# Reshaping a minibinder against a C40 family peptidase

Our target was a C40 family peptidase from Alcaligenaceae, and our binder was a 71-residue miniprotein.

Target sequence: MVTRQQLVDEARTWLDVPWRHLGRNRAGIDCVGLGVEVLKSLDLPWHDVPSYSSTPHAGLIAHIKQVCDPIKITDIQPGDVLVFRTAHYPFHVGMVSEKYGKLHVIHATAARRKVVEEPFAHELVGNVTHAFRIRGIE

Starting binder: MEFERAAEKTKEELAKKYPDYTVKPYVLYEDGKNGALLFVLKSKKSDERRLFAFSLREGKEPKLKEMKLEQ

Here is the predicted structure of the unmutated complex.
């Protein structure tokens, strides 16, 4: 059974990989791609959104729900998935992690042009729209 | 200290503005001068809950935003 630490550890192997729209490999990856590739790497069920335009699509949440269950934001733990509203993309995703007892988010972000792990603070918190737990983990 | 003071003041203000709710903080991140937490407001009359994101960045005014989460 895949653990929360295994999810976070796998996501961390992507740190500093360049951000690329629709990217799905170590040469470039985007926020959705990171989630998909982590699930694939750990042999968890995965569902990709292969052709999303720059126009927001309400279907992202439905795709996430195929592999995740909704949770309350007050119940988030490392390995859980957050969905954010952004100025340029109405839906952005990241994985919750923890460093020194403080929550962080691992995500591929165009603003930083790569995969980063940064504090779950500032505007990130107020922009959360959904919290999810990946099914089949411990 | 700056984060804690600002958070406590905001909690008191929310309690006054929403007297029919209890206000409980959940700290997400803090390092003394920066931080973020959730205020969970639970109705005293029903199962209704409201959620506010509170954040402080060093050198900036505290921010408070009611969140609209989809479950």
């Amino acid at each position: 059974m895949v653990t929360r630490q295994q999810l976070v550890d796998e996501a961390r192997t992507w740190l500093d990989v360049p951000w690329r729209h629709l990217g799905r490999n170590r040469a470039g990856i985007d926020c959705v791609g990171l989630g998909v590739e982590v699930l694939k790497s750990l042999d968890l069920p995965w569902h990709d959104v292969p052709s999303y335009s720059s126009t927001p699509h309400a279907g992202l949440i439905a795709h996430i729900k195929q592999v995740c269950d909704p949770i309350k934001i007050t119940d988030i733990q490392p390995g859980d998935v957050l969905v954010f509203r952004t100025a340029h993309y109405p839906f952005h995703v990241g994985m919750v992690s923890e460093k020194y007892g403080k929550l962080h988010v691992i995500h591929a972000t165009a603003a930083r042009r790569k995969v980063v792990e940064e504090p779950f603070a500032h505007e990130l918190v107020g922009n959360v729209t959904h919290a999810f737990r990946i099914r089949g983990i411990e | 200290m700056e984060f804690e003071r600002a958070a406590e003041k905001t909690k008191e203000e929310l309690a006054k503005k929403y007297p029919d709710y209890t206000v409980k903080p959940y700290v997400l991140y803090e390092d003394g001068k920066n931080g973020a937490l959730l205020f969970v407001l639970k109705s005293k009359k029903s199962d209704e809950r409201r959620l506010f994101a509170f954040s402080l960045r060093e050198g900036k005014e505290p921010k408070l935003k009611e969140m609209k989460l989809e479950q």

The site combined greasy target residues, including Ile73, Phe120 and Val125, with polar ones such as His122 and Glu123, and exposed backbone at Leu103 and Thr129. Every structure and binding change here was computed, and none was measured. Each trial was compared with the parent sequence, the best design up to that point.

## R57M + K68E

We began with binder Arg57, which lay against target His122 and formed a salt bridge with Glu123, and binder Lys68, which grazed Thr129. The model said R57M + K68E weakened the interface. Methionine still reached His122 but could not pair with Glu123, a plausible cost. Backbone hydrogen bonds to target Lys102 and Leu103 also disappeared.

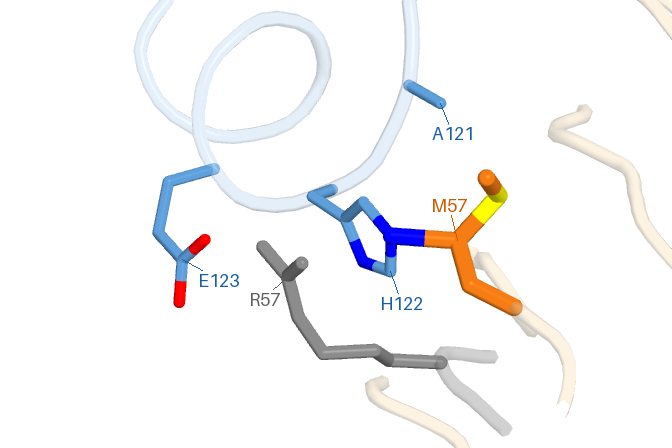
R57M near target His122 and Glu123, with the old side chain gray, the new one orange and target residues blue. The close-ups each come from a single predicted structure, whose polar contacts are dashed; a bond that most other predictions lack is treated as absent in the text.

## L28I + Q71K

Binder Leu28 rested on target Phe120 and Val125 and bonded backbone to backbone with Leu103; binder Gln71 had no steady partner. Checked in silico, the pair looked like a downgrade. Ile28 kept only Phe120, and Lys71 hardly reached the target. Branching close to the backbone may have spoiled the fit at 28.

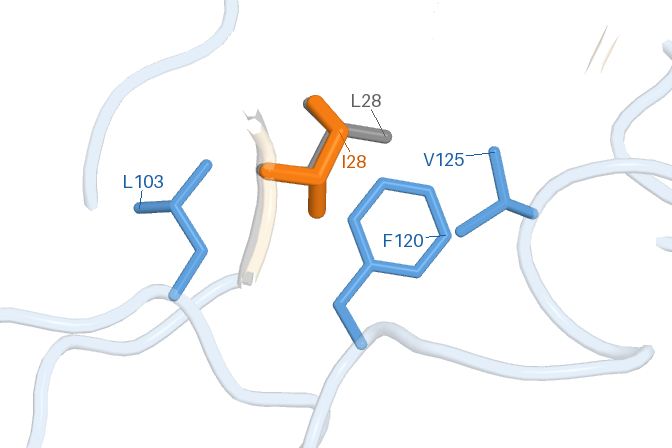
L28I beside target Leu103, Phe120 and Val125.

## L28W + Y29L

This variant changed binder Leu28 along with Tyr29, whose ring lay against target Lys102, His104, Pro119 and Ala121. It was predicted to be by far the weaker binder. No reliable pose emerged. Tryptophan may have crowded its spot while leucine covered too little of the ring's.

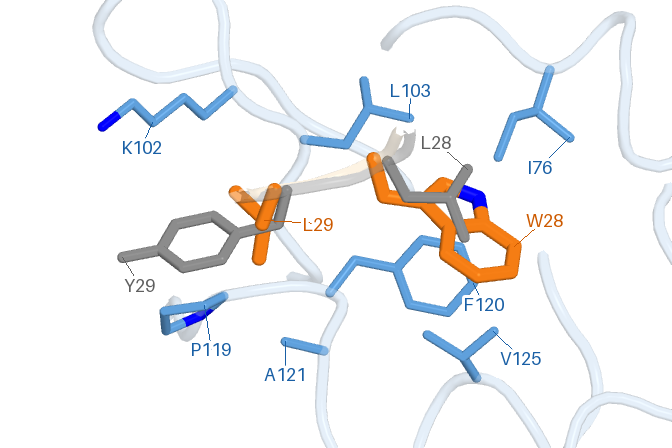
L28W + Y29L, laid onto the earlier pose, near target Lys102, Pro119 and Phe120.

## L28M + Y29Q

The same binder positions, facing target Phe120 and Pro119, now took flexible side chains. Predicted binding fell sharply, and the model could not place the binder with confidence. Perhaps neither reproduced the shape of the original.

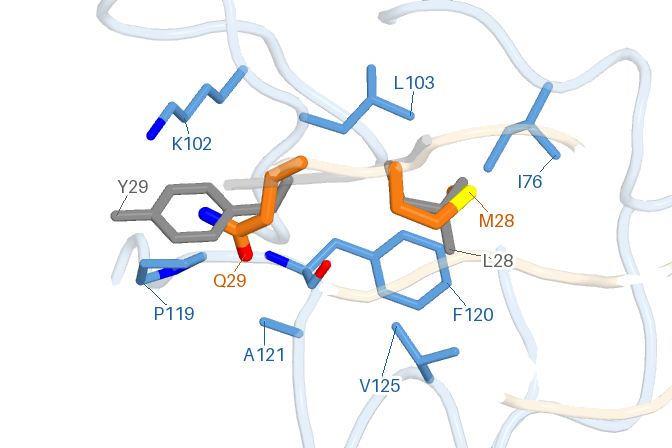
L28M + Y29Q near target Lys102, Pro119 and Phe120.

## A36L + E70M

Binder Ala36 sat against target Ala121 and Val125, while binder Glu70 hydrogen-bonded to His130 and the Thr129 backbone. Swapping in A36L + E70M was expected to leave a much weaker binder. With the pose uncertain, crowding at 36 and a lost polar partner for His130 were both possible causes.

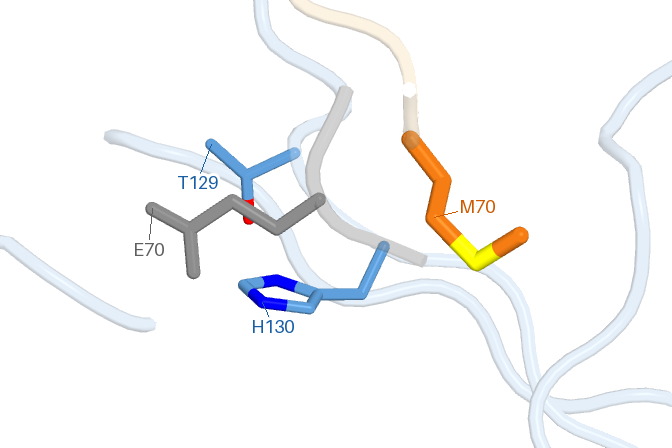
E70M, laid onto the earlier pose, beside target Thr129 and His130.

## L28Q + K65M

Binder Leu28 covered target Phe120 and Val125; binder Lys65 bonded to the Gly126 backbone, close to the like-charged Arg85. The model said these changes greatly weakened the interface. It found no dependable pose, and a polar glutamine probably suited that greasy patch poorly.

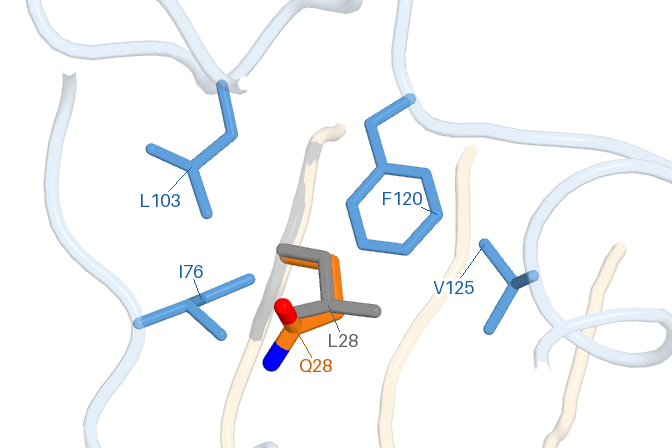
L28Q, laid onto the earlier pose, near target Leu103, Phe120 and Val125.

## Y26H + A53Y

Binder Tyr26 leaned on target Thr74, and binder Ala53 on Val125. In silico, this looked like a downgrade. His26 and Tyr53 gained hydrogen bonds to the backbones of target Thr74 and His122, respectively, but binder Leu28 lost Leu103 and Phe120. The bulky tyrosine may have pushed the sheet out of position.

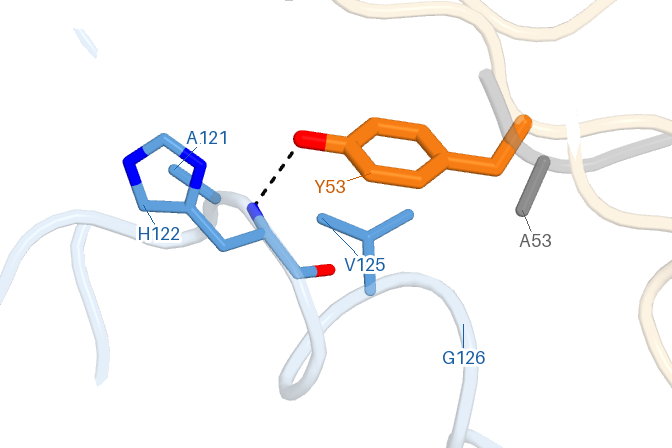
A53Y beside target His122 and Val125.

## R57E + Q71K

This variant reversed the charge of binder Arg57, the partner of target Glu123, and replaced the unengaged Gln71. It was computed to be much the weaker binder. There was no trustworthy pose, though repulsion from Glu123 was a natural suspect.

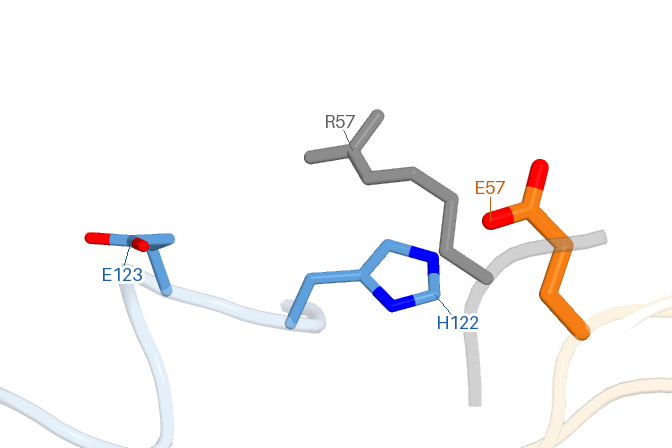
R57E near target His122 and Glu123.

## L28V + E30M

Binder Leu28 and Glu30 held target Leu103 and Lys102 through backbone hydrogen bonds. With both changed, predicted binding went down, and the pose became uncertain. Valine may have been too short to cover target Phe120 and Val125.

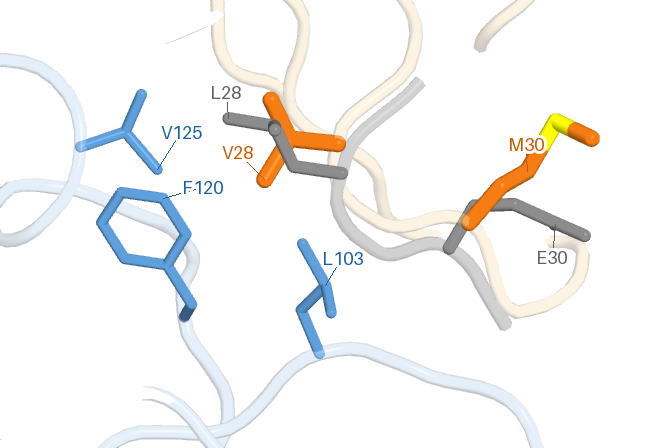
L28V + E30M near target Leu103, Phe120 and Val125.

## V23I + K65M

Binder Val23 had no steady target contact, and binder Lys65 bonded to Gly126. Swapping in V23I + K65M was expected to leave about as good a binder, so we kept the parent sequence. Met65 still touched Gly126, perhaps trading the hydrogen bond for relief from target Arg85's charge. This also pointed to L28Q as the likelier problem in the earlier pairing.

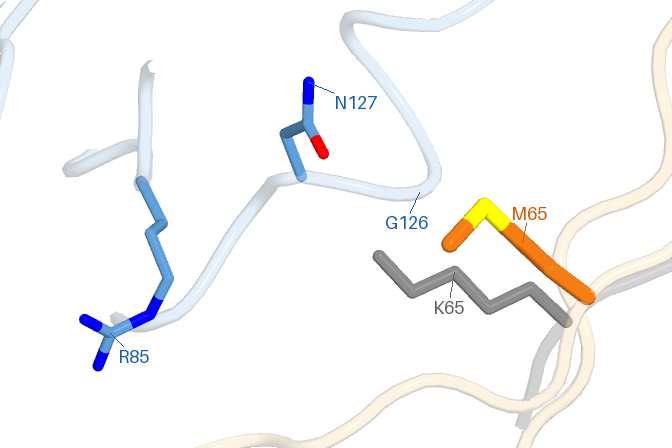
K65M near target Arg85, Gly126 and Asn127.

## Y26R + E61P

Binder Tyr26 rested on target Thr74, while binder Glu61 sat in a loop without a partner. The model said the pair greatly strengthened the interface, and it became the parent sequence. Arg26 hydrogen-bonded to the backbones of target Thr74 and Ile76; arginine's long reach and several donors suit exposed carbonyls. Pro61 made no steady contact but may have stiffened its loop, so the credit could not be divided.

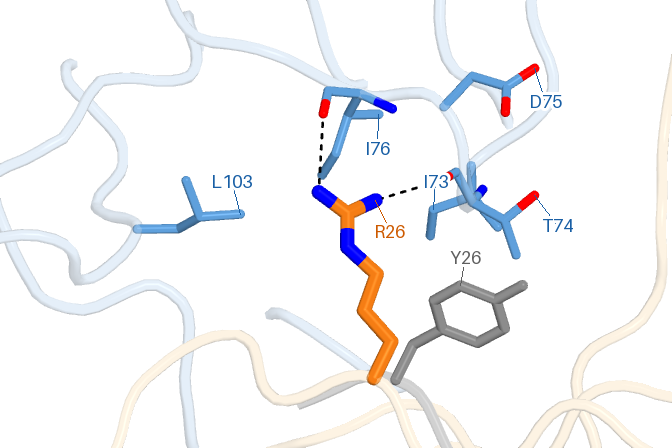
Y26R beside target Ile73, Thr74 and Ile76.

## R57L + E70N

In the new parent sequence, binder Arg57 still paired with target Glu123, and binder Glu70 lay against Thr129 and His130. Checked computationally, these changes looked like a large downgrade. Asn70 bonded backbone to backbone with Thr129, and Leu57 touched His122, but the salt bridge was gone. That loss was the likelier cause.

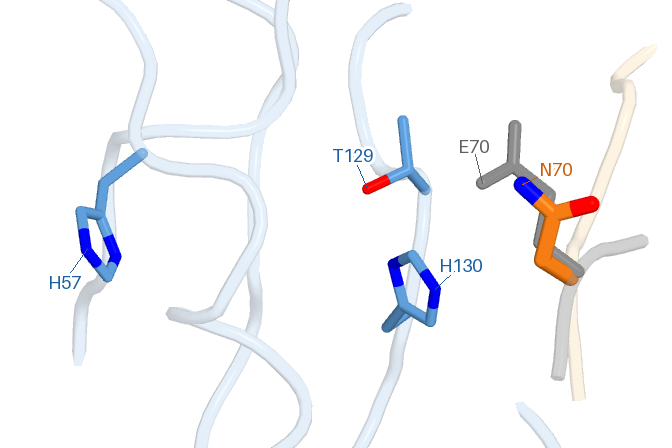
E70N near target Thr129 and His130.

## A36G + L56K

Binder Ala36 pressed on target Ala121 and Val125, and binder Leu56 only brushed His122. This variant was predicted to be the stronger binder, and we carried both changes forward. Both new residues met the target only lightly, so contacts did not explain the gain. Removing a methyl group may have eased a tight spot, consistent with the A36L result.

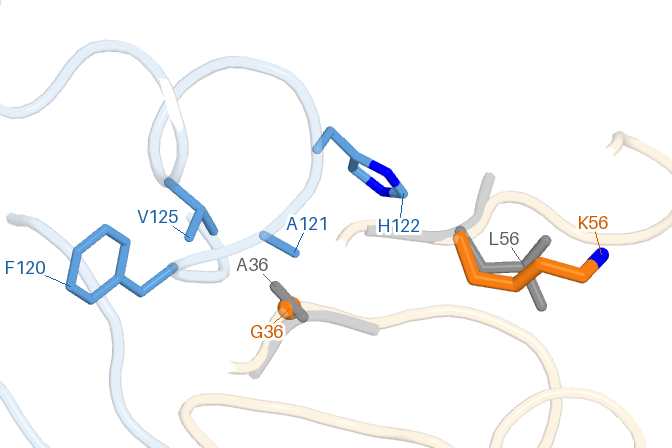
A36G + L56K near target Ala121, His122 and Val125.

## Y29W + F54H

Binder Tyr29 occupied the target surface around His104 and Pro119, while binder Phe54 skimmed Val125. Predicted binding dropped steeply, with no convincing pose. Tryptophan may have been too large, or histidine may have unsettled the binder's own packing.

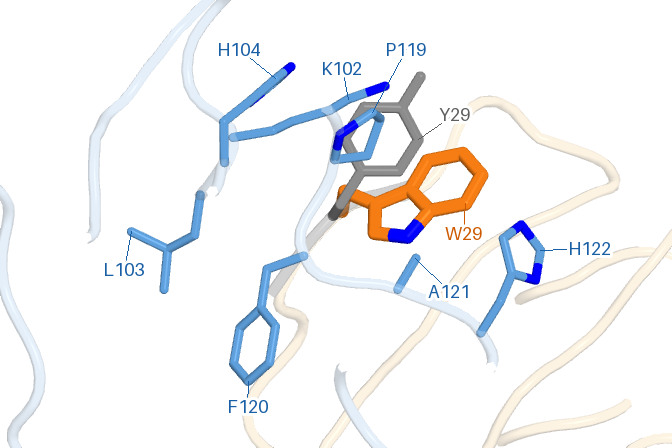
Y29W near target Lys102, His104 and Pro119.

## N34D + F54L

Binder Asn34 touched target His122, and binder Phe54 was again at the edge of Val125. Swapping in N34D + F54L was expected to leave binding about level, and the parent sequence stayed. Asp34 gained a hydrogen bond to His122, as did binder Gly35 and Arg57, while Leu54 lost contact. Extra hydrogen bonds did not guarantee progress.

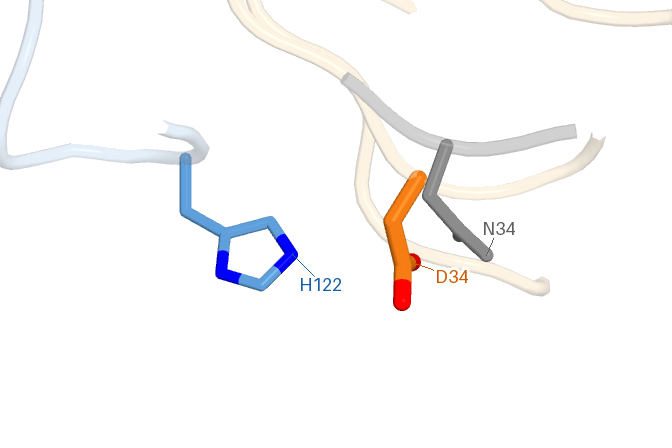
N34D beside target His122.

## E30D + L37F

Binder Glu30 made a backbone hydrogen bond with target Lys102, and binder Leu37 grazed Val125. The model said this pair weakened the interface severely. Asp30 lost that bond, and Phe37 added no real contact. Either may have distorted the binder's strands.

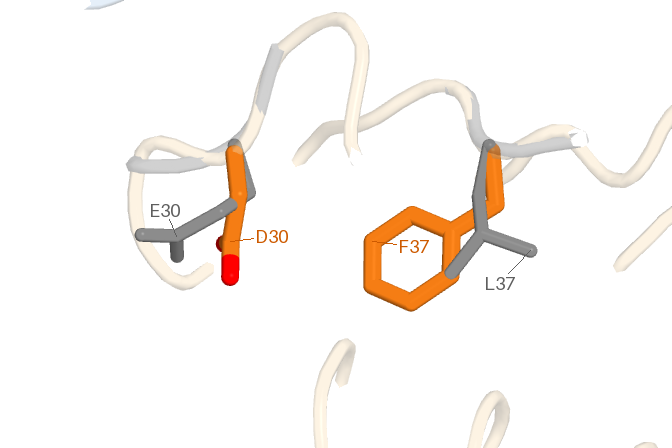
E30D + L37F, with no target residue close enough to be drawn.

## R26Y + L37P

Here binder Arg26, bonded to target Thr74 and Ile76, reverted to tyrosine, and Leu37, near Val125, became proline. In silico, it looked like a major downgrade, and no pose was credible. Tyrosine had allowed one before, which cast suspicion on proline, a residue that cannot donate a strand's backbone hydrogen bond.

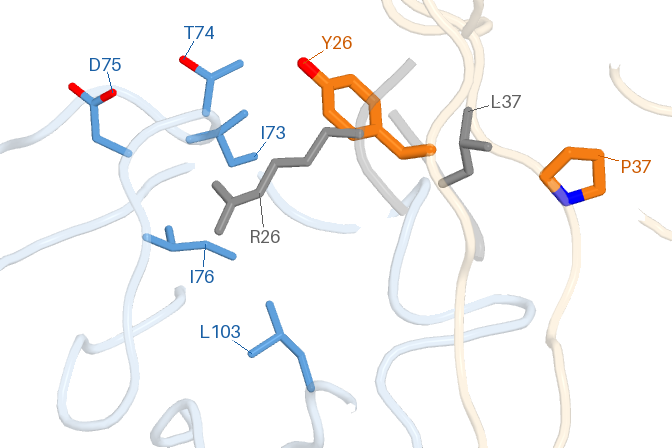
R26Y + L37P, laid onto the earlier pose, near target Thr74 and Ile76.

## K65L + M67F

Binder Lys65 bonded to target Gly126, and binder Met67 lightly touched Ile73, Val125 and Val128. The variant was predicted to be a far weaker binder. Phe67 settled on Ile73 and Val128, but Leu65 nearly lost Gly126, and binder Glu70 came off His130. Since methionine had been tolerated at 65, shape probably mattered more than the missing bond.

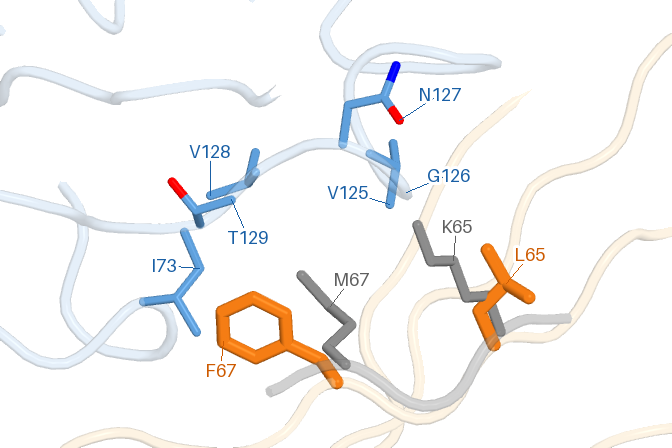
K65L + M67F near target Ile73, Gly126 and Val128.

## L51I + K68Q

Binder Leu51 just reached target Ile73 and Thr74, and binder Lys68 now had no steady contact. Predicted binding went up, and we kept both changes. Ile51 packed against Ile73 and Gln68 brushed Thr129, though binder Tyr29 lost Ala121. Isoleucine favors strands, and its closer hydrophobic fit plausibly helped.

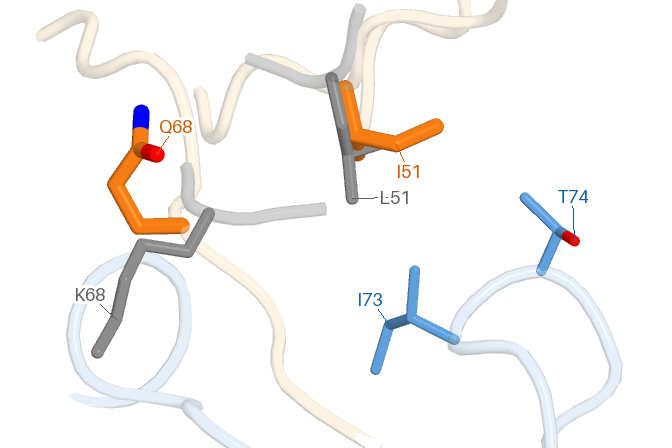
L51I + K68Q near target Ile73 and Thr74.

## The resulting design

The best design carried Y26R + A36G + L51I + L56K + E61P + K68Q. It had a confidently modelled interface and was predicted to bind far better than the start.

Final binder: MEFERAAEKTKEELAKKYPDYTVKPRVLYEDGKNGGLLFVLKSKKSDERRIFAFSKREGKPPKLKEMQLEQ

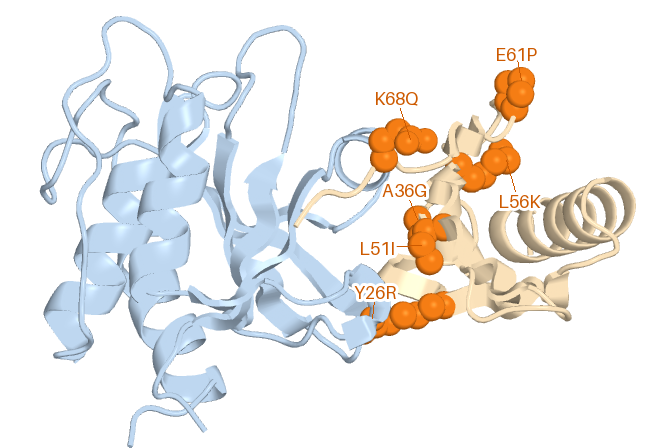
The whole final complex, with the target pale blue, the binder pale orange and the changed side chains as orange spheres.

## What this target wanted

Because changes came in pairs, each preference was an inference. The predictions favored an intact first binder strand: arginine at 26 for the target backbone at Ile73, Thr74 and Ile76, leucine at 28 for Phe120 and Val125, tyrosine at 29 for His104 and Pro119, and glutamate at 30 beside Lys102. Every variant that altered 28, 29 or 30 fared worse.

Elsewhere on the binder, they favored arginine at 57 opposite target Glu123, small residues at 36 and 53 near Val125, and aliphatic side chains at 38, 51 and 69 against Ile73. Glutamate at 70 remained the choice beside Thr129 and His130, while 65 accepted lysine or methionine.

They argued against extra bulk facing target Val125, proline within a strand, a neutral or acidic residue at binder position 57, and new contacts gained at the expense of the backbone pairing with target Lys102 and Leu103.